Client: One arginine on a loop of the target meets both chains of my antibody Fv. The target is the tRNA-binding domain of the phenylalanine-tRNA ligase beta subunit from Brucella suis biovar 1.

Its sequence is: RAAFRAFTIARVLTATRHPDADKLQVLSVDTGDGKPVQVVCGAPNARAGLVGVLGRPGDYVPGLDVTLSVGKIRGVESFGMMCSERELELSDEHNGIIDLAENAPVGTSFA

My starting Fv is: VH: QVQLVQSGAEVKKPGASVKVSCKASGYKFGVHAHHWVRQAPGQGLEWMGYINLFLGENKYNEKFKGKATMTSDTSASTAYMELSSLRSDDTAVYYCARGEFLQDDLAYWGQGTTVTVSS VL: DIVMTQSPSTLSASVGDRVTITCKASQSISDNLAWYQQKPGKAPKLLISDASTLQSGVPSRFSGSGSGTEFTLTISSLQPDDFATYFCQQNLIPPFTFGQGTKLEIK

Backbone model:
Amino acid sequence: RAAFRAFTIARVLTATRHPDADKLQVLSVDTGDGKPVQVVCGAPNARAGLVGVLGRPGDYVPGLDVTLSVGKIRGVESFGMMCSERELELSDEHNGIIDLAENAPVGTSFA
Amino acid sequence: QVQLVQSGAEVKKPGASVKVSCKASGYKFGVHAHHWVRQAPGQGLEWMGYINLFLGENKYNEKFKGKATMTSDTSASTAYMELSSLRSDDTAVYYCARGEFLQDDLAYWGQGTTVTVSS
Amino acid sequence: DIVMTQSPSTLSASVGDRVTITCKASQSISDNLAWYQQKPGKAPKLLISDASTLQSGVPSRFSGSGSGTEFTLTISSLQPDDFATYFCQQNLIPPFTFGQGTKLEIK
Repeated sequence: RAAFRAFTIARVLTATRHPDADKLQVLSVDTGDGKPVQVVCGAPNARAGLVGVLGRPGDYVPGLDVTLSVGKIRGVESFGMMCSERELELSDEHNGIIDLAENAPVGTSFA
Repeated sequence: QVQLVQSGAEVKKPGASVKVSCKASGYKFGVHAHHWVRQAPGQGLEWMGYINLFLGENKYNEKFKGKATMTSDTSASTAYMELSSLRSDDTAVYYCARGEFLQDDLAYWGQGTTVTVSS
Repeated sequence: DIVMTQSPSTLSASVGDRVTITCKASQSISDNLAWYQQKPGKAPKLLISDASTLQSGVPSRFSGSGSGTEFTLTISSLQPDDFATYFCQQNLIPPFTFGQGTKLEIK
């Protein structure tokens, strides 16, 4: 639980197709502070309204064995990652990014 | 540590094929894009293409379509590039390379594989 | 394809000199430019990403600047270890083309 203290429950506000990569979307993600985070996402289940788990630069993602930094794909910056259960080592499921109940407490720690 | 170790030098005759391997260690292979870059003797660098298994995306430089085939074996943590119908102007050093997560700047390089095509 | 043109093709300089290498893109690439150093018989080494971000372990005498179509790599005080060939590469639009290279030679 302590390993995910920095990961934040967050809501996807918008999801638009990446201008230069057909399988990717550019998400605007709300963490409850009025300053949405831009995230590039390849998960097929990402959509506006989804409440999930956001990792940010500096957070370690155990299922990938990477510490996140600002990504950049074809000129579009990604300031975080909407995580899957596999990426956080919570299960071996292949269900895309974590999709929490609509009333999950956006802006709070996932720990 | 991230390491990319490539297969050894190859000497081939025109018309043959060659398959260069790039064995990855120190990271999860399917998480990063792997690029191929060639350098003909005394020449500059040419980007050949990449496979990004994490994003489900690949791209070839059009110059090398039909010549090069890139593949990956995740269970062996190995990227491959096969060159077909070799000609003398395919003589070059072939590098595999990888960026940091979700970046295309090539921070890690294999040692290179020299492919020599001569009659 | 975006054409990357470096100048000069060859640069002769002495230890201690300040040197500048330029890279021009045939169209705007914003800051999507990397610089590499290559010594004979060795793989290239990434020096700078995103036009100006110095990579870990790269000496602070290296710096990059520019945006859009014109970019520079500067070595503020040349050291013996810096004699090599330098390449720029754009990574905005595939194919991710390299410049033709600049060979930095000891004078």

How do they fit together?

Consultant: All structures and outcomes here are computed, so real binding may differ. Numbering is sequential along each chain, with no antibody scheme. I label antibody residues heavy or light; the others are the target's.

Your arginine, Arg74, forms a salt bridge with heavy Glu57 and a hydrogen bond with heavy Tyr50, and rests against light Pro94. Nearby, Lys72 is held by light Asp31, Asn32 and Asp50. Heavy Phe101 covers a hydrophobic patch of Leu64, Val66, Leu68 and Met81. Each round starts from the best design so far, the parent, and is compared with it.

Client: What does heavy p.Gln103Tyr, in CDR-H3, do?

Consultant: It is expected to hurt. The glutamine hydrogen-bonds to the backbone of target Val70, whereas the tyrosine lies against Gly71 and Lys72 without that bond. Elsewhere, light Phe96 reaches Arg74, and a like-charge approach between heavy Lys59 and Arg74 disappears, but these apparently fail to compensate. The parent stays.

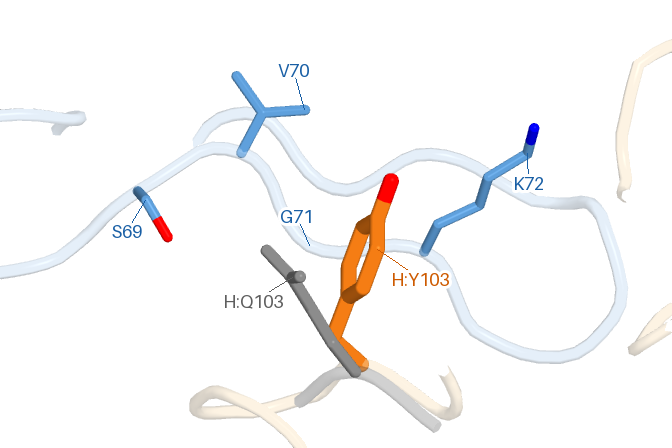
Heavy p.Gln103Tyr, with the old side chain in gray, the new one in orange and target Ser69 to Lys72 in blue. These views use one predicted model apiece and draw its polar contacts as dashes; the description keeps to bonds found in a majority of the models.

Client: And heavy p.Gln103Arg?

Consultant: Computed binding goes up, and this becomes the parent. Arginine keeps the bond to the Val70 backbone and adds contact with Gly71. Its long, flexible side chain probably lets it lie along the target while still donating a hydrogen bond.

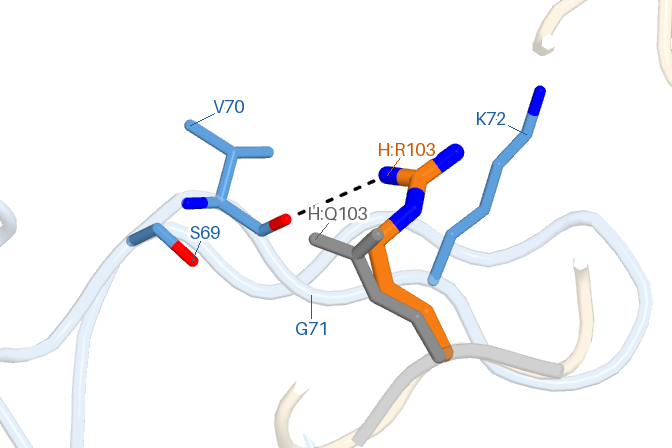
Heavy p.Gln103Arg beside target Ser69, Val70, Gly71 and Lys72.

Client: What about heavy p.Phe101Pro + p.Asp104Glu, in the same loop?

Consultant: The pair is predicted to be very harmful, so it is dropped. Of the hydrophobic patch that phenylalanine covers, proline reaches only Val66. At heavy 104, aspartate just grazes Lys72 and Ile73, while the longer glutamate leans on Ile73 and bonds to both the backbone and the charged tip of Arg74. The backbone of heavy Gly56 also bonds to Lys23. Losing the ring plausibly outweighs these gains, though neither substitution is isolated.

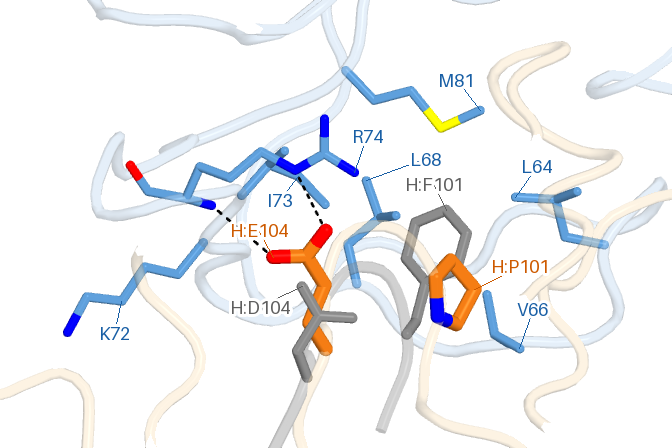
Heavy p.Phe101Pro + p.Asp104Glu with target Leu64, Val66, Leu68, Ile73, Arg74 and Met81.

Client: How does heavy p.Lys28Tyr, in CDR-H1, fare?

Consultant: Computed binding is about unchanged, and the lysine stays. Both side chains lie across Gly63, Leu64 and Asp65, but only lysine hydrogen-bonds to the Gly63 backbone. That bond seems dispensable when a ring covers the same surface.

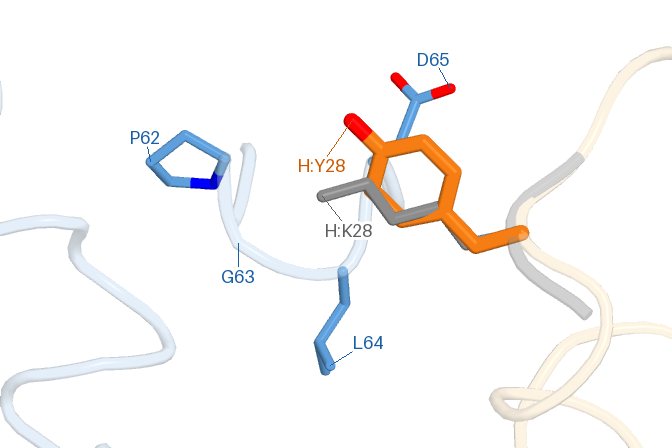
Heavy p.Lys28Tyr alongside target Pro62, Gly63, Leu64 and Asp65.

Client: What happens with heavy p.Phe101Asn?

Consultant: Computed binding goes down sharply, so the parent stands. Asparagine trades the hydrophobic patch for a hydrogen bond to Ser69. Heavy Phe54 also leaves Leu64, and heavy Leu102 loses its backbone bond with Lys72. A small polar amide is a poor match for this greasy surface, and the ring may also steady neighboring contacts.

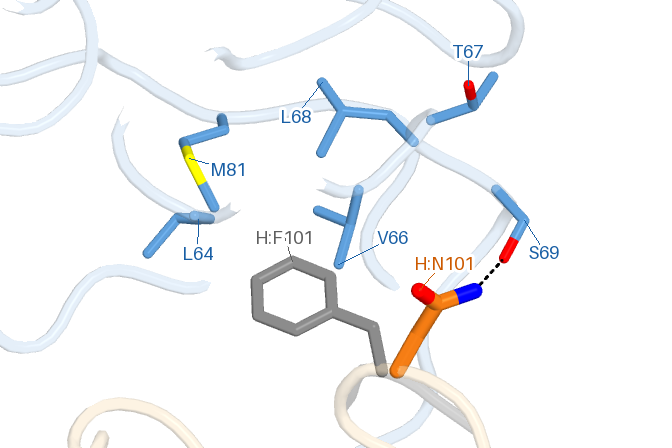
Heavy p.Phe101Asn among target Leu64, Val66, Leu68, Ser69 and Met81.

Client: And heavy p.Phe101Ala?

Consultant: That is expected to hurt, and it is not kept. The methyl group only brushes Val66 and Gly71. Heavy Phe54 moves from Leu64 to Val40, heavy Lys28 swaps its Gly63 bond for one to Pro62 and a salt bridge with Glu89, and heavy Arg103 loses its Val70 bond. The interface appears to shift without the ring's bulk. The contacts don't clearly explain why alanine costs less than asparagine.

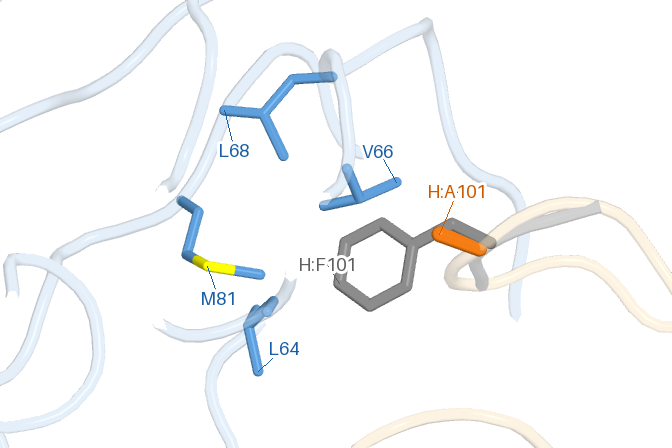
Heavy p.Phe101Ala facing target Leu64, Val66, Leu68 and Met81.

Client: In CDR-H2, what does heavy p.Leu55Ile + p.Gly56Asp do?

Consultant: Together they are predicted to be helpful, and both enter the parent. Leucine touches Leu24 and Ile73, while isoleucine keeps only Leu24. Glycine hardly reaches Lys23, but aspartate settles against it and forms a salt bridge. Engaging that lysine is a plausible source of the gain, although the credit belongs to the pair.

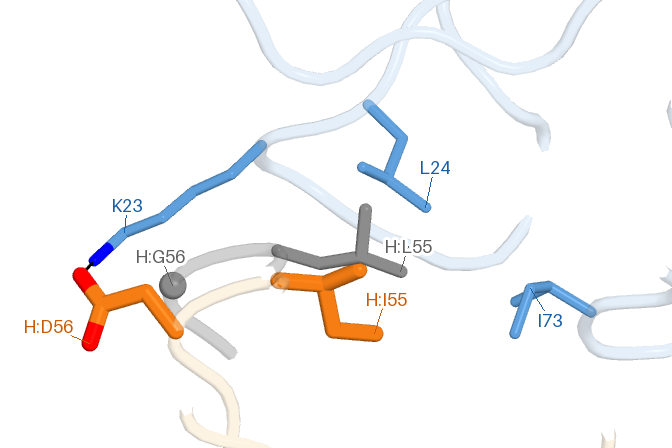
Heavy p.Leu55Ile + p.Gly56Asp near target Lys23, Leu24 and Ile73.

Client: What about heavy p.Glu100Gln, in CDR-H3?

Consultant: It is predicted to be harmless but brings no gain, so glutamate stays. Neither side chain makes lasting contact with the target, which may be why removing the charge matters little.

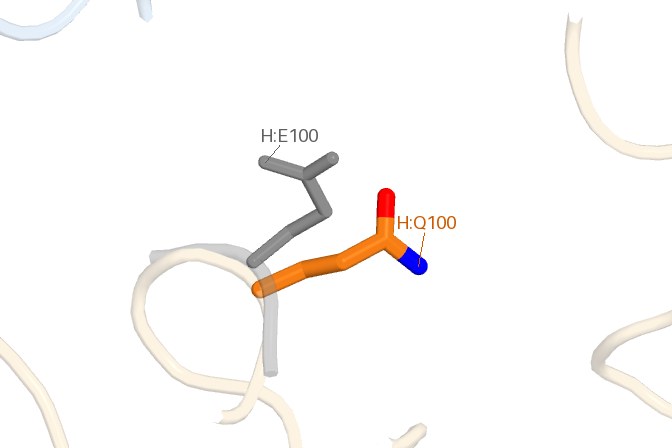
Heavy p.Glu100Gln, with no target residue close enough to be drawn.

Client: And heavy p.Glu57Asp, in CDR-H2?

Consultant: Computed binding holds about level, and the parent is unchanged. The shorter acid still forms the salt bridge with Arg74, suggesting that either length serves. Around it, heavy Ile55 picks up Ile73, and heavy Lys59 comes against Arg74 as light Phe96 leaves it.

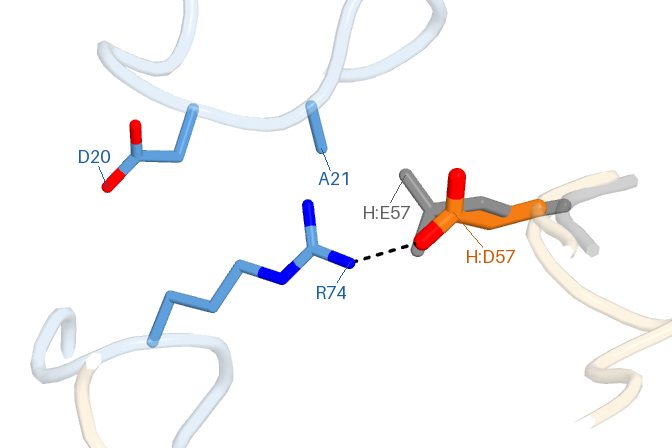
Heavy p.Glu57Asp with target Asp20, Ala21 and Arg74.

Client: How about heavy p.Val31Trp + light p.Asp50Ser, in CDR-H1 and CDR-L2?

Consultant: This round is expected to hurt, and neither substitution is kept. Tryptophan contacts Leu64 as valine does, while serine reduces the salt bridge with Lys72 to a hydrogen bond. Heavy Phe54 also loses Leu64, and light Phe96 loses Arg74. The cause could be crowding by the large ring, the missing negative charge, or both.

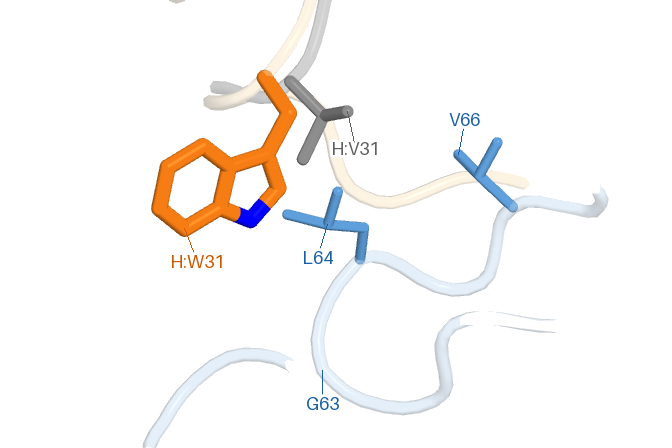
Heavy p.Val31Trp beside target Gly63, Leu64 and Val66.

Client: What does heavy p.Asp56Gln do?

Consultant: It is expected to make little difference, so aspartate remains. Glutamine still lies against Lys23, with a hydrogen bond replacing the salt bridge. This suggests that the earlier paired gain does not depend on a negative charge here.

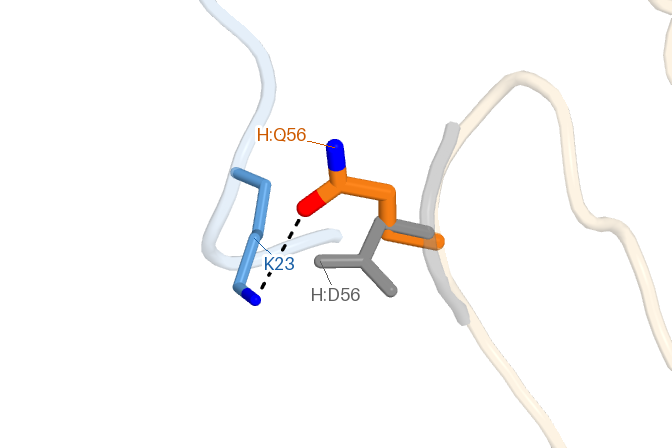
Heavy p.Asp56Gln next to target Lys23.

Client: And light p.Asn32Gln, in CDR-L1?

Consultant: Computed binding goes down, and asparagine stays. Glutamine keeps the hydrogen bond to Lys72 and adds close contact with Lys72 and Gly75, while light Asp50 also presses against that lysine. These contacts don't explain the loss, and they show that touching more of the target need not improve a design.

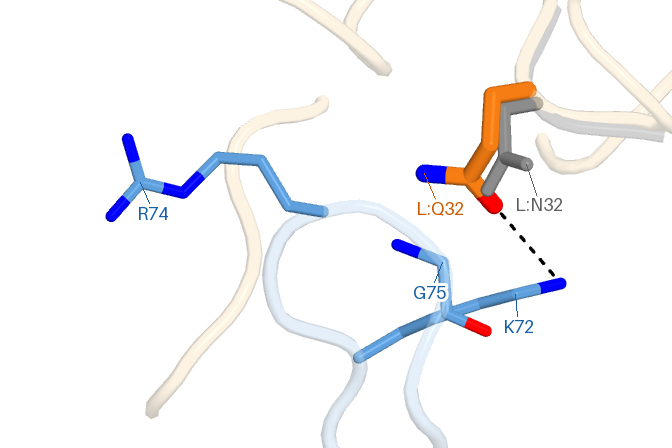
Light p.Asn32Gln with target Lys72, Arg74 and Gly75.

Client: What about light p.Pro94Leu, in CDR-L3?

Consultant: This is expected to help, and it joins the parent. Both residues rest against Arg74, so no new partner accounts for the gain. Leucine may fit the arginine's hydrocarbon stem better, or removing proline may relax the loop.

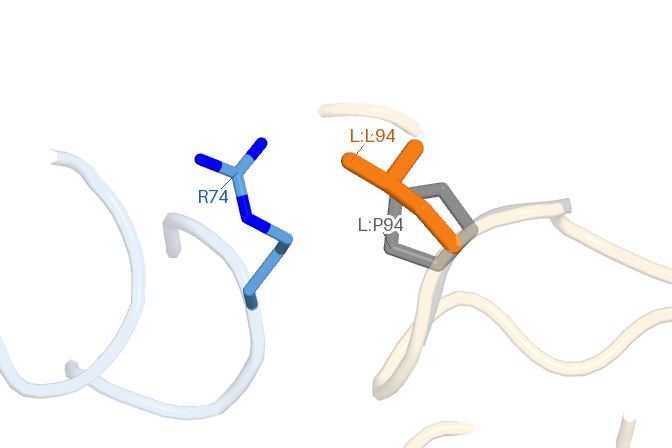
Light p.Pro94Leu beside target Arg74.

Client: How does heavy p.Arg103Asp fare?

Consultant: The charge reversal is predicted to be harmful, so arginine stays. Aspartate still touches Gly71, but bonds to the backbone of Lys72 instead of Val70, and heavy Asp104 gains a bond to the Arg74 backbone. As with tyrosine, the decline accompanies loss of the Val70 bond, which suggests that this bond matters.

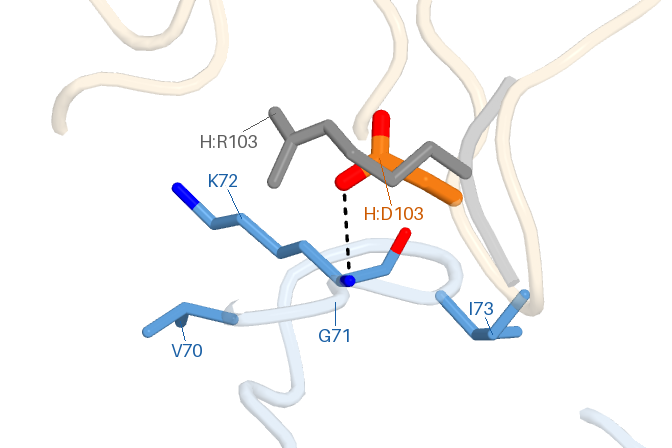
Heavy p.Arg103Asp along target Val70, Gly71, Lys72 and Ile73.

Client: And light p.Asn91Tyr, in CDR-L3?

Consultant: Computed binding scarcely moves, and the parent stands. Asparagine only skims Arg74, and tyrosine only skims Lys72 and Arg74, so the extra bulk seems to find little to hold.

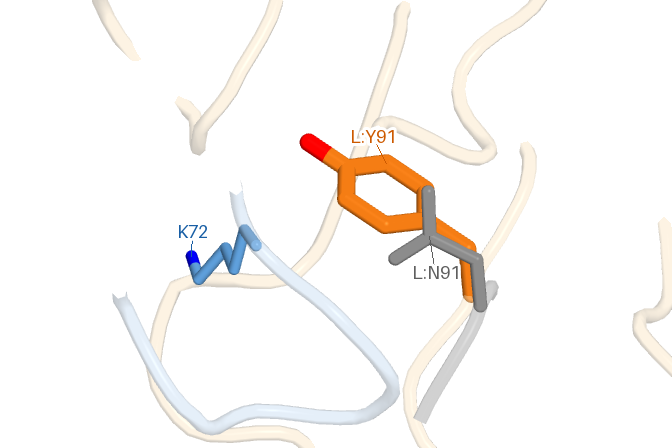
Light p.Asn91Tyr near target Lys72.

Client: Which design comes out best overall?

Consultant: It carries heavy p.Leu55Ile + p.Gly56Asp + p.Gln103Arg and light p.Pro94Leu. Its predicted binding is far better than that of the starting Fv, and its interface is modelled with confidence.

Its sequence is: VH: QVQLVQSGAEVKKPGASVKVSCKASGYKFGVHAHHWVRQAPGQGLEWMGYINLFIDENKYNEKFKGKATMTSDTSASTAYMELSSLRSDDTAVYYCARGEFLRDDLAYWGQGTTVTVSS VL: DIVMTQSPSTLSASVGDRVTITCKASQSISDNLAWYQQKPGKAPKLLISDASTLQSGVPSRFSGSGSGTEFTLTISSLQPDDFATYFCQQNLILPFTFGQGTKLEIK

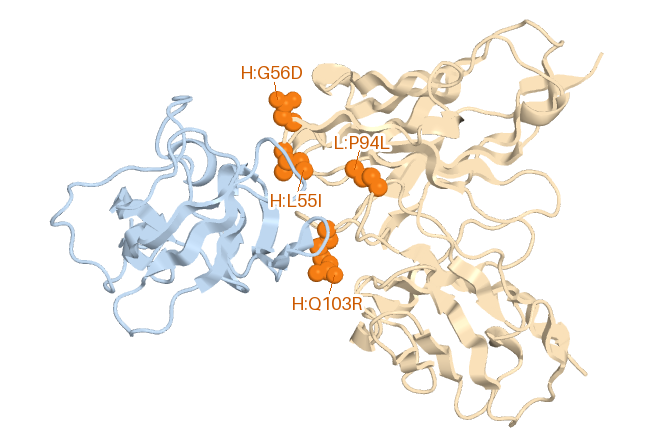
The whole final complex, with the target in pale blue, the antibody in pale orange and the side chains that differ from the start as orange spheres.

Client: So what does this target want from a binder?

Consultant: Above all, the predictions favor a large hydrophobic ring at heavy 101, over Leu64, Val66, Leu68 and Met81. At heavy 103 they favor a long hydrogen-bond donor that reaches the Val70 backbone, with arginine the best of those tried. Around Arg74, they prefer leucine to proline at light 94 and accept either acid at heavy 57. Near Leu24 and Lys23, they favor heavy Ile55 together with aspartate or glutamine at heavy 56. The best design also keeps light Asp31, Asn32 and Asp50 around Lys72.

They argue against small or polar residues at heavy 101, tyrosine or aspartate at heavy 103, glutamine at light 32, and tryptophan at heavy 31 combined with serine at light 50. Heavy 28, heavy 100 and light 91 tolerate the substitutions tried, with no predicted gain.